Minibinder variants against a cysteinyl-tRNA synthetase DALR domain protein

The target was a cysteinyl-tRNA synthetase class Ia DALR domain-containing protein from Mesangiospermae, possibly just one domain of it.

Target sequence: MKQQPITSLTNPIPDDTASCIDKFRNDFKNSMSDDLHTPVVLAALYDPLKYMNDLLHTRKFFKGKKRQKRIESLSALEKEIRSVLAVLGLMPASYSEVLQQLREKALKRAALTEDDVQQKINARNSARENKEYENSDAIRKELAALGIALMDSPDGTVWRPTVPLALQE

Starting binder sequence: NEEEEEEEEEEEEVAEGLQPQVQVLIYMLNEVKKKGKKEMIKEFILHLIVYLEDTREFIKMLIENSQQ

In silico complex, binder last:
């Protein structure tokens, strides 16, 4: 028997999540009504993004129903932000083209090639396998300082552009 | 308890990987607020799109792990 559609998994969303979504929605609508100041409209994203980060970064993992509500909250927030971007005409046709564009820009800024980054990732993987966690963390921090954030997953390590330390000051 | 809560290890590592992306977004929002340049807004939107897609993939992984 096939899995239920996603819609059967999302009812109801937690009250805190619904409040965050309602506030974001209202802030966006009000900002558009007052003559568009694009930076002000985009500032409405602070709270939803911070809330998503809090849901993603908690060390207290939830079980069962609480875990499901966390999933539903993340999904609802992601969908609402995506919907607003679509209304603004800002959603791209291709995610992979956006990612490639940002990765190329980050590599140029760091004066690295994809091969250079992959070699660092391989060295970090070897360090982790040998339980050399200080060396492994040093590699991750070196890349992050250059604007390259590593993301670990069950399928391996990939990277995303981030802000180099030189720019954050 | 030295071990994390049930089903937390994979989720926690992915969450830590996503946190630097939110820091980028917050930094860029602050810069857009200060300067308001079109190029900065475009770059922020691109980073936001990547973050949303990475979050969507994370959510898919959470759902699949809870069903297996």
């Amino acid at each position: 028997m096939k899995q239920q559609p996603i819609t059967s998994l999302t009812n109801p969303i937690p009250d805190d999540t619904a409040s965050c979504i309602d506030k974001f929605r209202n802030d966006f609508k009000n900002s558009m009504s007052d003559d568009l100041h694009t930076p002000v409209v985009l500032a409405a994203l602070y709270d939803p993004l911070k809330y998503m980060n809090d849901l993603l970064h908690t060390r207290k993992f939830f079980k069962g129903k609480k875990r499901q509500k966390r999933i539903e909250s993340l999904s609802a927030l992601e969908k609402e932000i995506r919907s607003v971007l679509a209304v603004l005409g800002l959603m791209p046709a291709s995610y992979s083209e956006v990612l490639q564009q940002l990765r190329e820009k980050a590599l140029k800024r760091a004066a690295l090639t994809e091969d250079d980054v992959q070699q660092k990732i391989n060295a970090r993987n070897s360090a982790r396998e040998n339980k050399e966690y200080e060396n492994s963390d040093a590699i991750r921090k070196e890349l992050a300082a250059l604007g390259i954030a590593l993301m670990d997953s069950p399928d391996g390590t990939v990277w995303r552009p981030t802000v180099p330390l030189a720019l954050q000051e | 308890n030295e071990e994390e809560e049930e089903e937390e290890e994979e989720e926690e590592e992915v969450a830590e990987g996503l946190q630097p992306q939110v820091q980028v977004l917050i930094y860029m929002l602050n810069e857009v607020k200060k300067k308001g340049k079109k190029e900065m807004i475009k770059e922020f939107i691109l980073h936001l799109i990547v973050y949303l897609e990475d979050t969507r993939e994370f959510i898919k992984m959470l759902i699949e792990n809870s069903q297996q």

All structures and binding changes here were computed from modelled interfaces, not measured.

1. F44M+R56I+I59V edited the second helix of the starting binder, the initial template. F44 had packed on target L42 and L45, R56 on the like-charged target R82, and I59 on target L74 and S75. The variant was predicted to weaken binding. M44 kept only L42, V59 kept only L74, and I56 moved to target E78. Thinner packing may have outweighed any relief from charge repulsion.

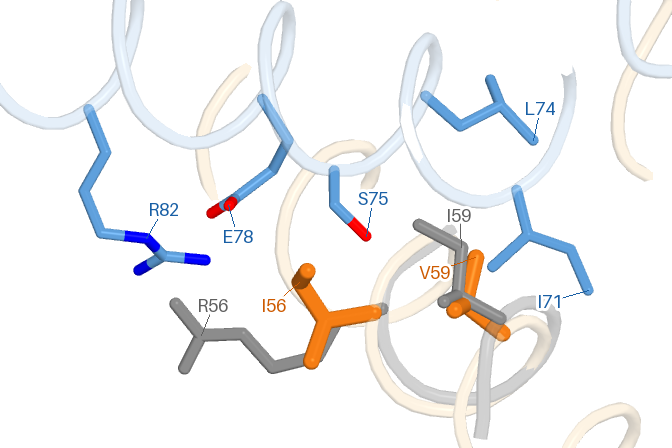
I59V and R56I near target L74, S75, E78 and R82, with old side chains gray, new ones orange and target residues blue. Throughout, dashed lines are the polar contacts of just the one model drawn; the description keeps to bonds found in a majority of the models.

2. Y51D replaced a second-helix tyrosine that lay against target L49, M52 and L56. Predicted binding was about unchanged. D51 made no steady contact and the binder shifted, gaining a salt bridge from its E9 to target K63. New contacts may have offset the lost ring.

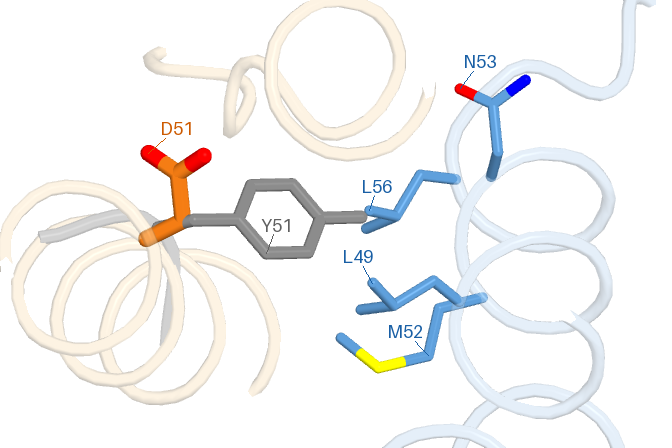
Y51D with target L49, M52, N53 and L56.

3. E11R+L25R+L48H touched both helices. E11 had rested on target F61, L25 on target L49, and L48 on target I81 and L85. This combination was predicted to weaken binding greatly. No reliable bound arrangement emerged, so the new contacts were unknown. Putting charged or polar groups where two leucines had met hydrophobic surface was a plausible cause.

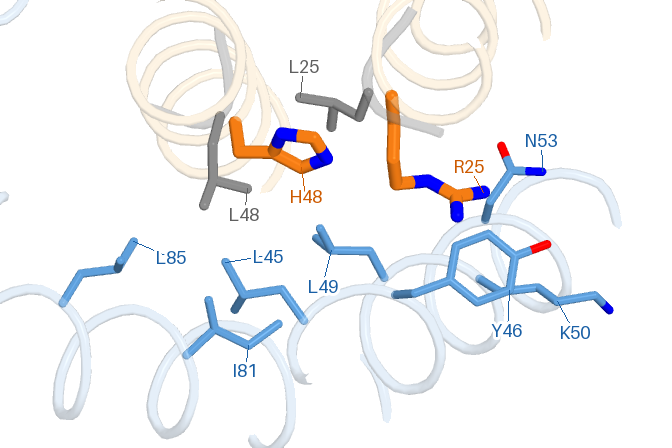
L48H and L25R with target L45, L49, I81 and L85.

4. L48V+L52F+I59L reshaped the second helix, where L48 met target I81 and L85, L52 met target E78, I81 and R82, and I59 met target L74 and S75. Binding was predicted to weaken. V48 only grazed L85, F52 left R82 and reached target L49 and M52, and L59 kept the same partners. Side-chain shape probably mattered here, since all three stayed hydrophobic.

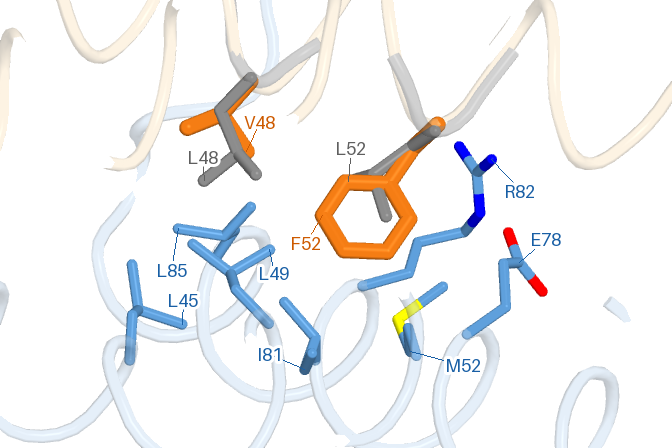
L52F and L48V with target M52, E78, I81, R82 and L85.

5. E5D+L52F paired an edit at E5, which had no steady contact, with replacement of the leucine on target E78, I81 and R82. The pair was predicted to weaken binding. D5 stayed free, while F52 added target M52 and binder L48 lost target I81. The bulky ring may have crowded its neighbour.

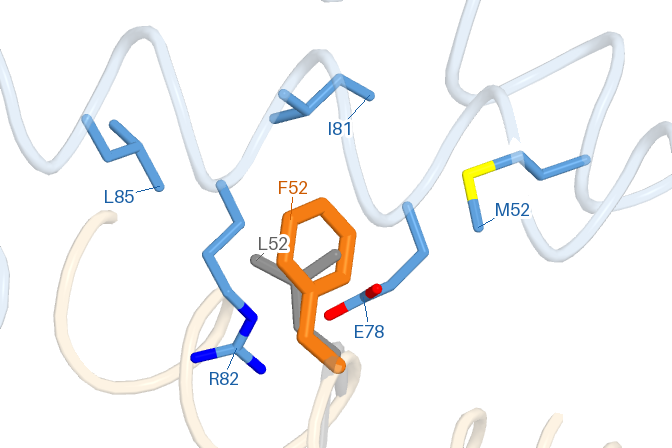
L52F with target M52, E78, I81 and R82.

6. E10L+L52D+T55K changed E10, a first-helix residue that brushed target P154, along with L52 and with T55, which lay on target M52. Weaker binding was predicted. L10 packed on P154, and K55 reached M52 and target E78. D52 formed a salt bridge with target R82 but lost target I81 and sat near the negative E78, probably a poor trade for leucine.

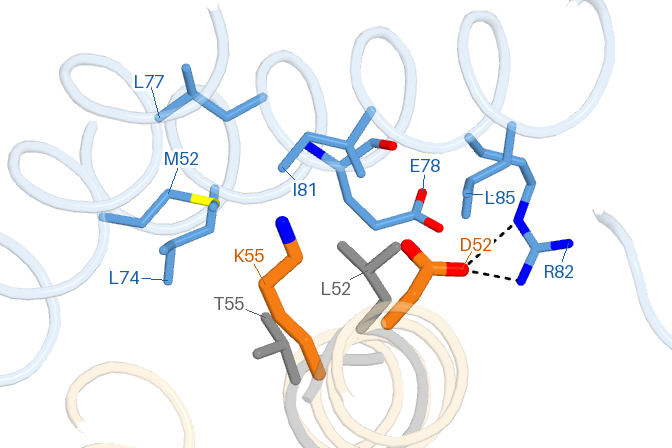
L52D and T55K with target M52, E78, I81 and R82.

7. E8A+Q19E altered the first helix, where E8 had no steady partner and Q19 hydrogen-bonded to target H57. Predicted binding hardly moved. A8 remained free and E19 kept the bond, suggesting that either amide or carboxylate could serve H57.

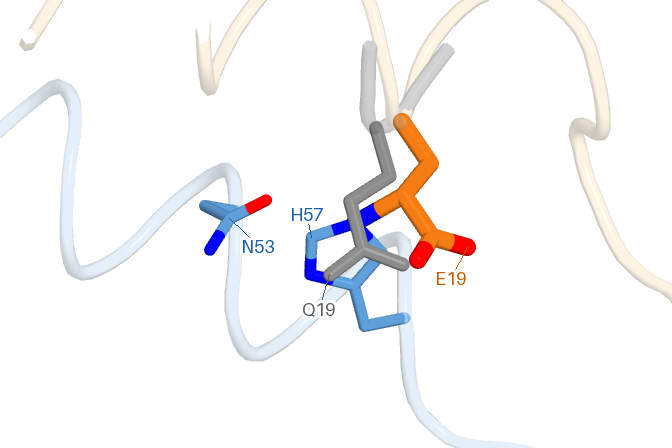
Q19E with target N53 and H57.

8. G17V added a side chain at a first-helix glycine that grazed target L150 and M151. It was predicted to strengthen binding and became the template. V17 itself only brushed M151, while contacts elsewhere rearranged: binder Q19 gained target L56, and binder M28 gained target V163. Direct packing did not explain the gain; replacing flexible glycine may have steadied the helix.

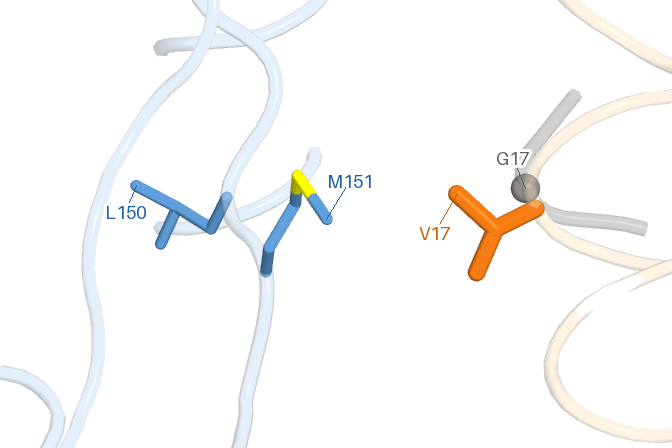
G17V with target L150 and M151.

9. E8Q+I26M+L62F spanned both helices. In the new template, E8 formed a salt bridge with target K63, I26 lay on target Y46 and K50, and L62 lay on target I71. The variant left predicted binding about level. Q8 merely packed on K63, M26 added target L49 and N53, and F62 packed on target R67 and I71. Broader packing may have balanced the lost charge pair.

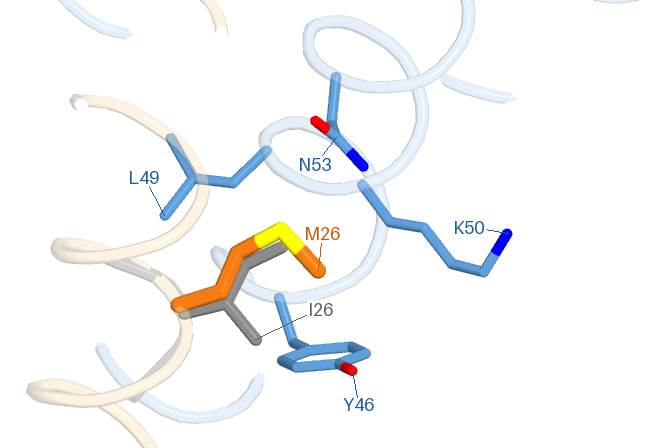
I26M with target Y46, L49, K50 and N53.

10. L62M changed only the leucine, late in the second helix, that touched target I71 and made a backbone hydrogen bond to target R67. No real change in binding was predicted. M62 preserved both contacts, so the site appeared to accept different large hydrophobic side chains.

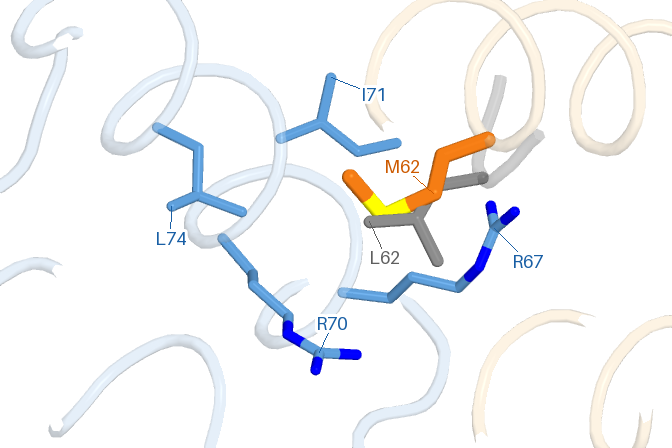
L62M with target R67, R70, I71 and L74.

11. E12P+L29F+I41Q replaced E12, which skimmed target T58 and R59; L29, which packed on target L42, L45 and Y46; and I41, which touched L42. Together they were predicted to weaken binding. P12 had no steady contact, F29 retained only Y46, and Q41 touched target T38 and L42. Proline could have disturbed the first helix, and phenylalanine may have fitted the hydrophobic patch poorly.

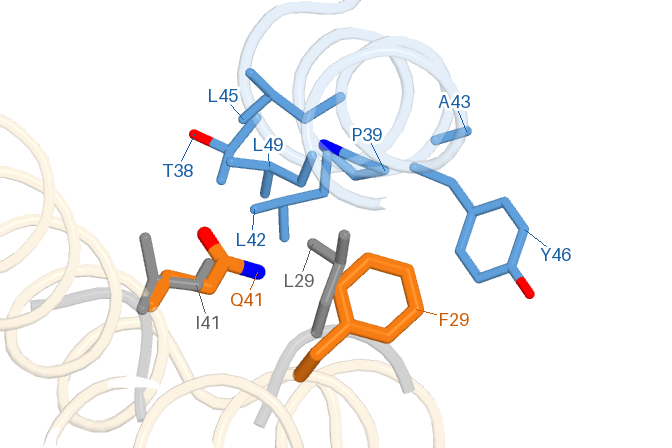
L29F and I41Q with target T38, L42, L45 and Y46.

12. E10L+Q21R edited two first-helix residues without steady contacts in the template. The pair was predicted to strengthen binding and was carried forward. L10 packed on target D152, S153 and P154, and R21 lay along target A149, M151 and R160. Both thus covered more of the target's strand-and-loop region, probably through their nonpolar carbons, though their shares could not be separated. E10L's earlier appearance had perhaps been masked by its companion edits.

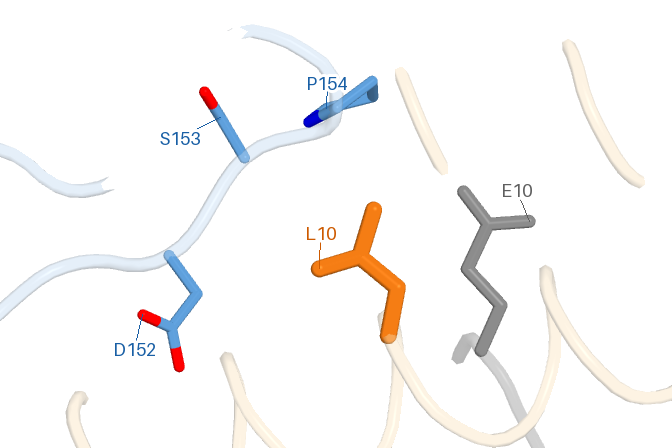
E10L with target D152, S153 and P154.

13. Q19E+P20E+S66E introduced three acids. Q19 had hydrogen-bonded to target N53 and touched target L56, P20 had no steady contact, and S66 had hydrogen-bonded to target R67. Binding was predicted to strengthen, and this became the template. Each glutamate paired with a target arginine: E19 with R59, E20 with R140 and E66 with R67. Charge complementarity was a likely reason, perhaps helped by removing a helical proline. Q19E had previously appeared in a neutral variant, so it could not be credited alone.

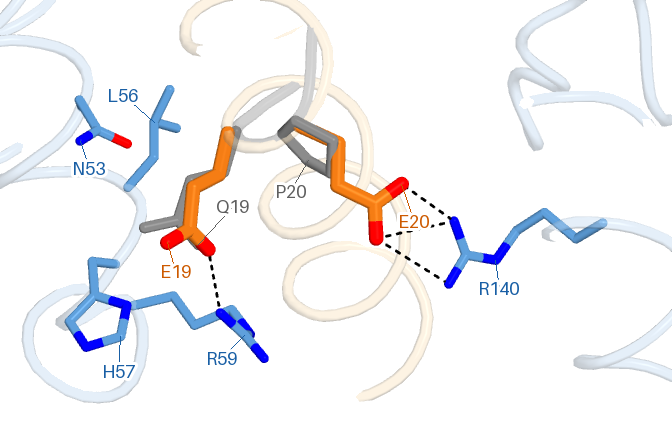
Q19E and P20E with target H57, R59 and R140.

14. E13S+L46Q+I59V changed E13, salt-bridged to target R128 but close to the negative target D152; L46, on target V98 and L102; and I59, on target L74 and S75. Predicted binding held steady. S13 hydrogen-bonded to D152, Q46 kept its packing and bonded to target Q101, and V59 kept both partners. The serine apparently gave up an attraction and a repulsion together. I59V was tolerated here, making it a less likely culprit in the first variant.

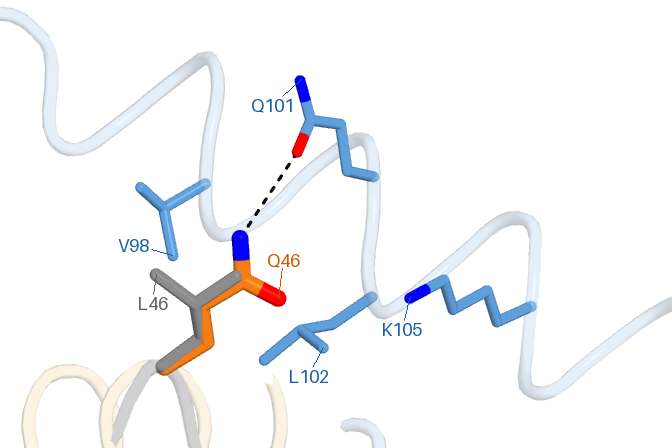
L46Q with target V98, Q101, L102 and K105.

15. I45V+L46Q+L62M altered second-helix residues resting, respectively, on target L90, target V98 and L102, and target F62 and I71. The predicted effect on binding was negligible. V45 and Q46 kept their partners, while M62 exchanged F62 for target R70. Largely preserved packing probably explained the tolerance.

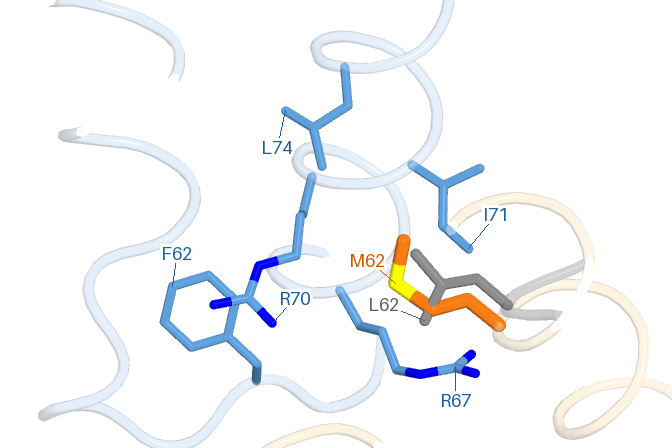
L62M with target F62, R67, R70 and I71.

16. Y27F removed the hydroxyl from a first-helix ring lying on target L165 and Q168. Binding was predicted to stay much the same. F27 kept both contacts and added target L167, suggesting that the hydroxyl contributed little.

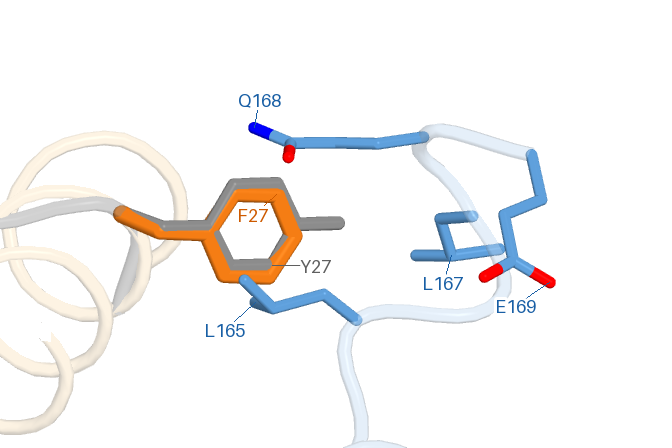
Y27F with target L165, L167 and Q168.

17. E12W+L46I+D54L replaced two acids, E12 paired with target K63 and D54 with target R160, as well as L46 on target V98 and L102. The variant was predicted to weaken binding sharply. W12 packed on target R59 and K60, I46 lost V98, and L54 touched target M151 and R160. Both salt bridges vanished, and binder V17, L18 and R21 all lost M151. Hydrophobic bulk seemed a poor substitute for those charges, although no edit was isolated.

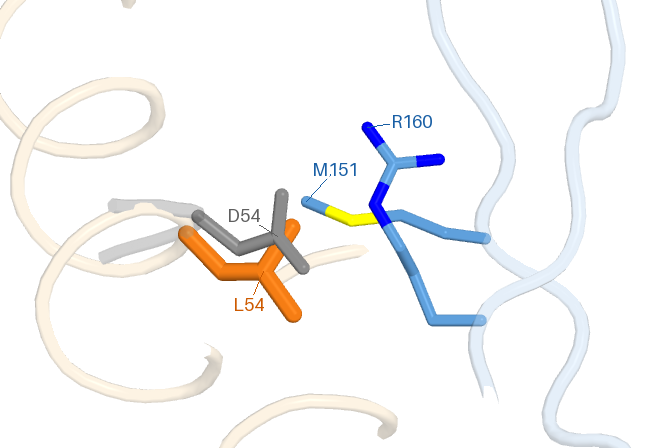
D54L with target M151 and R160.

18. R21E+E43D+V50A shortened three side chains. R21 had covered target A149, M151, R160 and T162, E43 had paired with target K105 and R109, and V50 had packed on target Y95 and L99. The prediction was for weaker binding. E21 kept only A149, D43 kept only K105, and A50 just grazed its neighbours. Lost reach at all three sites was a likely explanation.

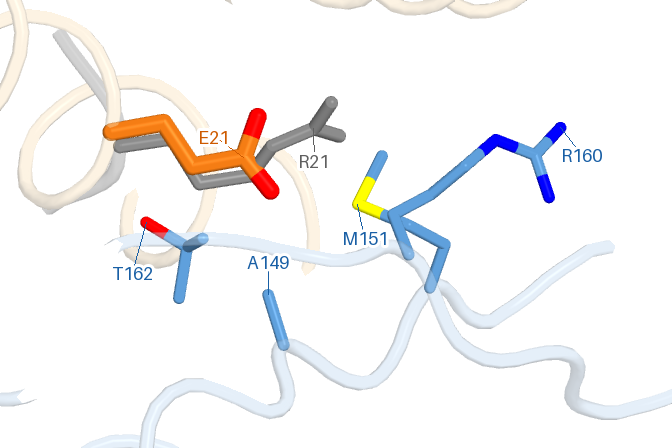
R21E with target A149, M151, R160 and T162.

19. E43K+I49N+R56K edited the second helix, where E43 paired with target K105 and R109, I49 lay on target M91, P92 and Y95, and R56 touched target E78 and R82. Predicted binding remained about the same. N49 kept P92 and hydrogen-bonded to the backbone of target L90, while K43 sat near R109 and K56 near R82. The contacts did not explain why losing two salt bridges cost so little.

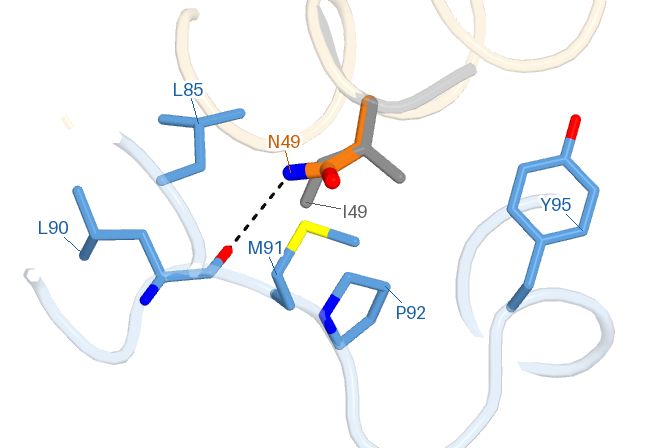
I49N with target L90, M91, P92 and Y95.

The best design was variant 13, carrying E10L+G17V+Q19E+P20E+Q21R+S66E. It was predicted to bind far more strongly than the starting binder, with a confidently modelled interface.

Final binder sequence: NEEEEEEEELEEEVAEVLEERVQVLIYMLNEVKKKGKKEMIKEFILHLIVYLEDTREFIKMLIENEQQ

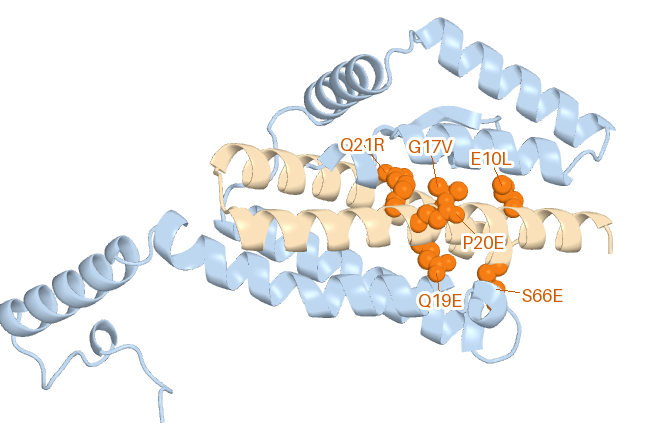
The final complex, with the target pale blue, the binder pale orange and side chains that differ from the start as orange spheres.

Overall, the predictions favored a close-fitting hydrophobic core: binder L29 and F44 on target L42 and L45, L48 and L52 on target I81, and V50 on target Y95 and L99. They also favored valine over glycine at binder position 17, and leucine at 10 with arginine at 21 to cover the target's A149 to P154 stretch and R160. Around this core they favored acids facing basic target residues, with binder E19, E20 and E66 meeting R59, R140 and R67, and E12 and D54 retained against K63 and R160.

Binder positions 27 and 62 accepted similar side chains, and 43, 46, 49 and 51 tolerated polar or charged substitutions in some variants. The changes to avoid, mostly inferred from combined edits, were phenylalanine or aspartate at 52, charged or polar groups at 25 and 48, smaller side chains at 48 and 50, proline within the first helix, and hydrophobic replacements for the acids at 12 and 54.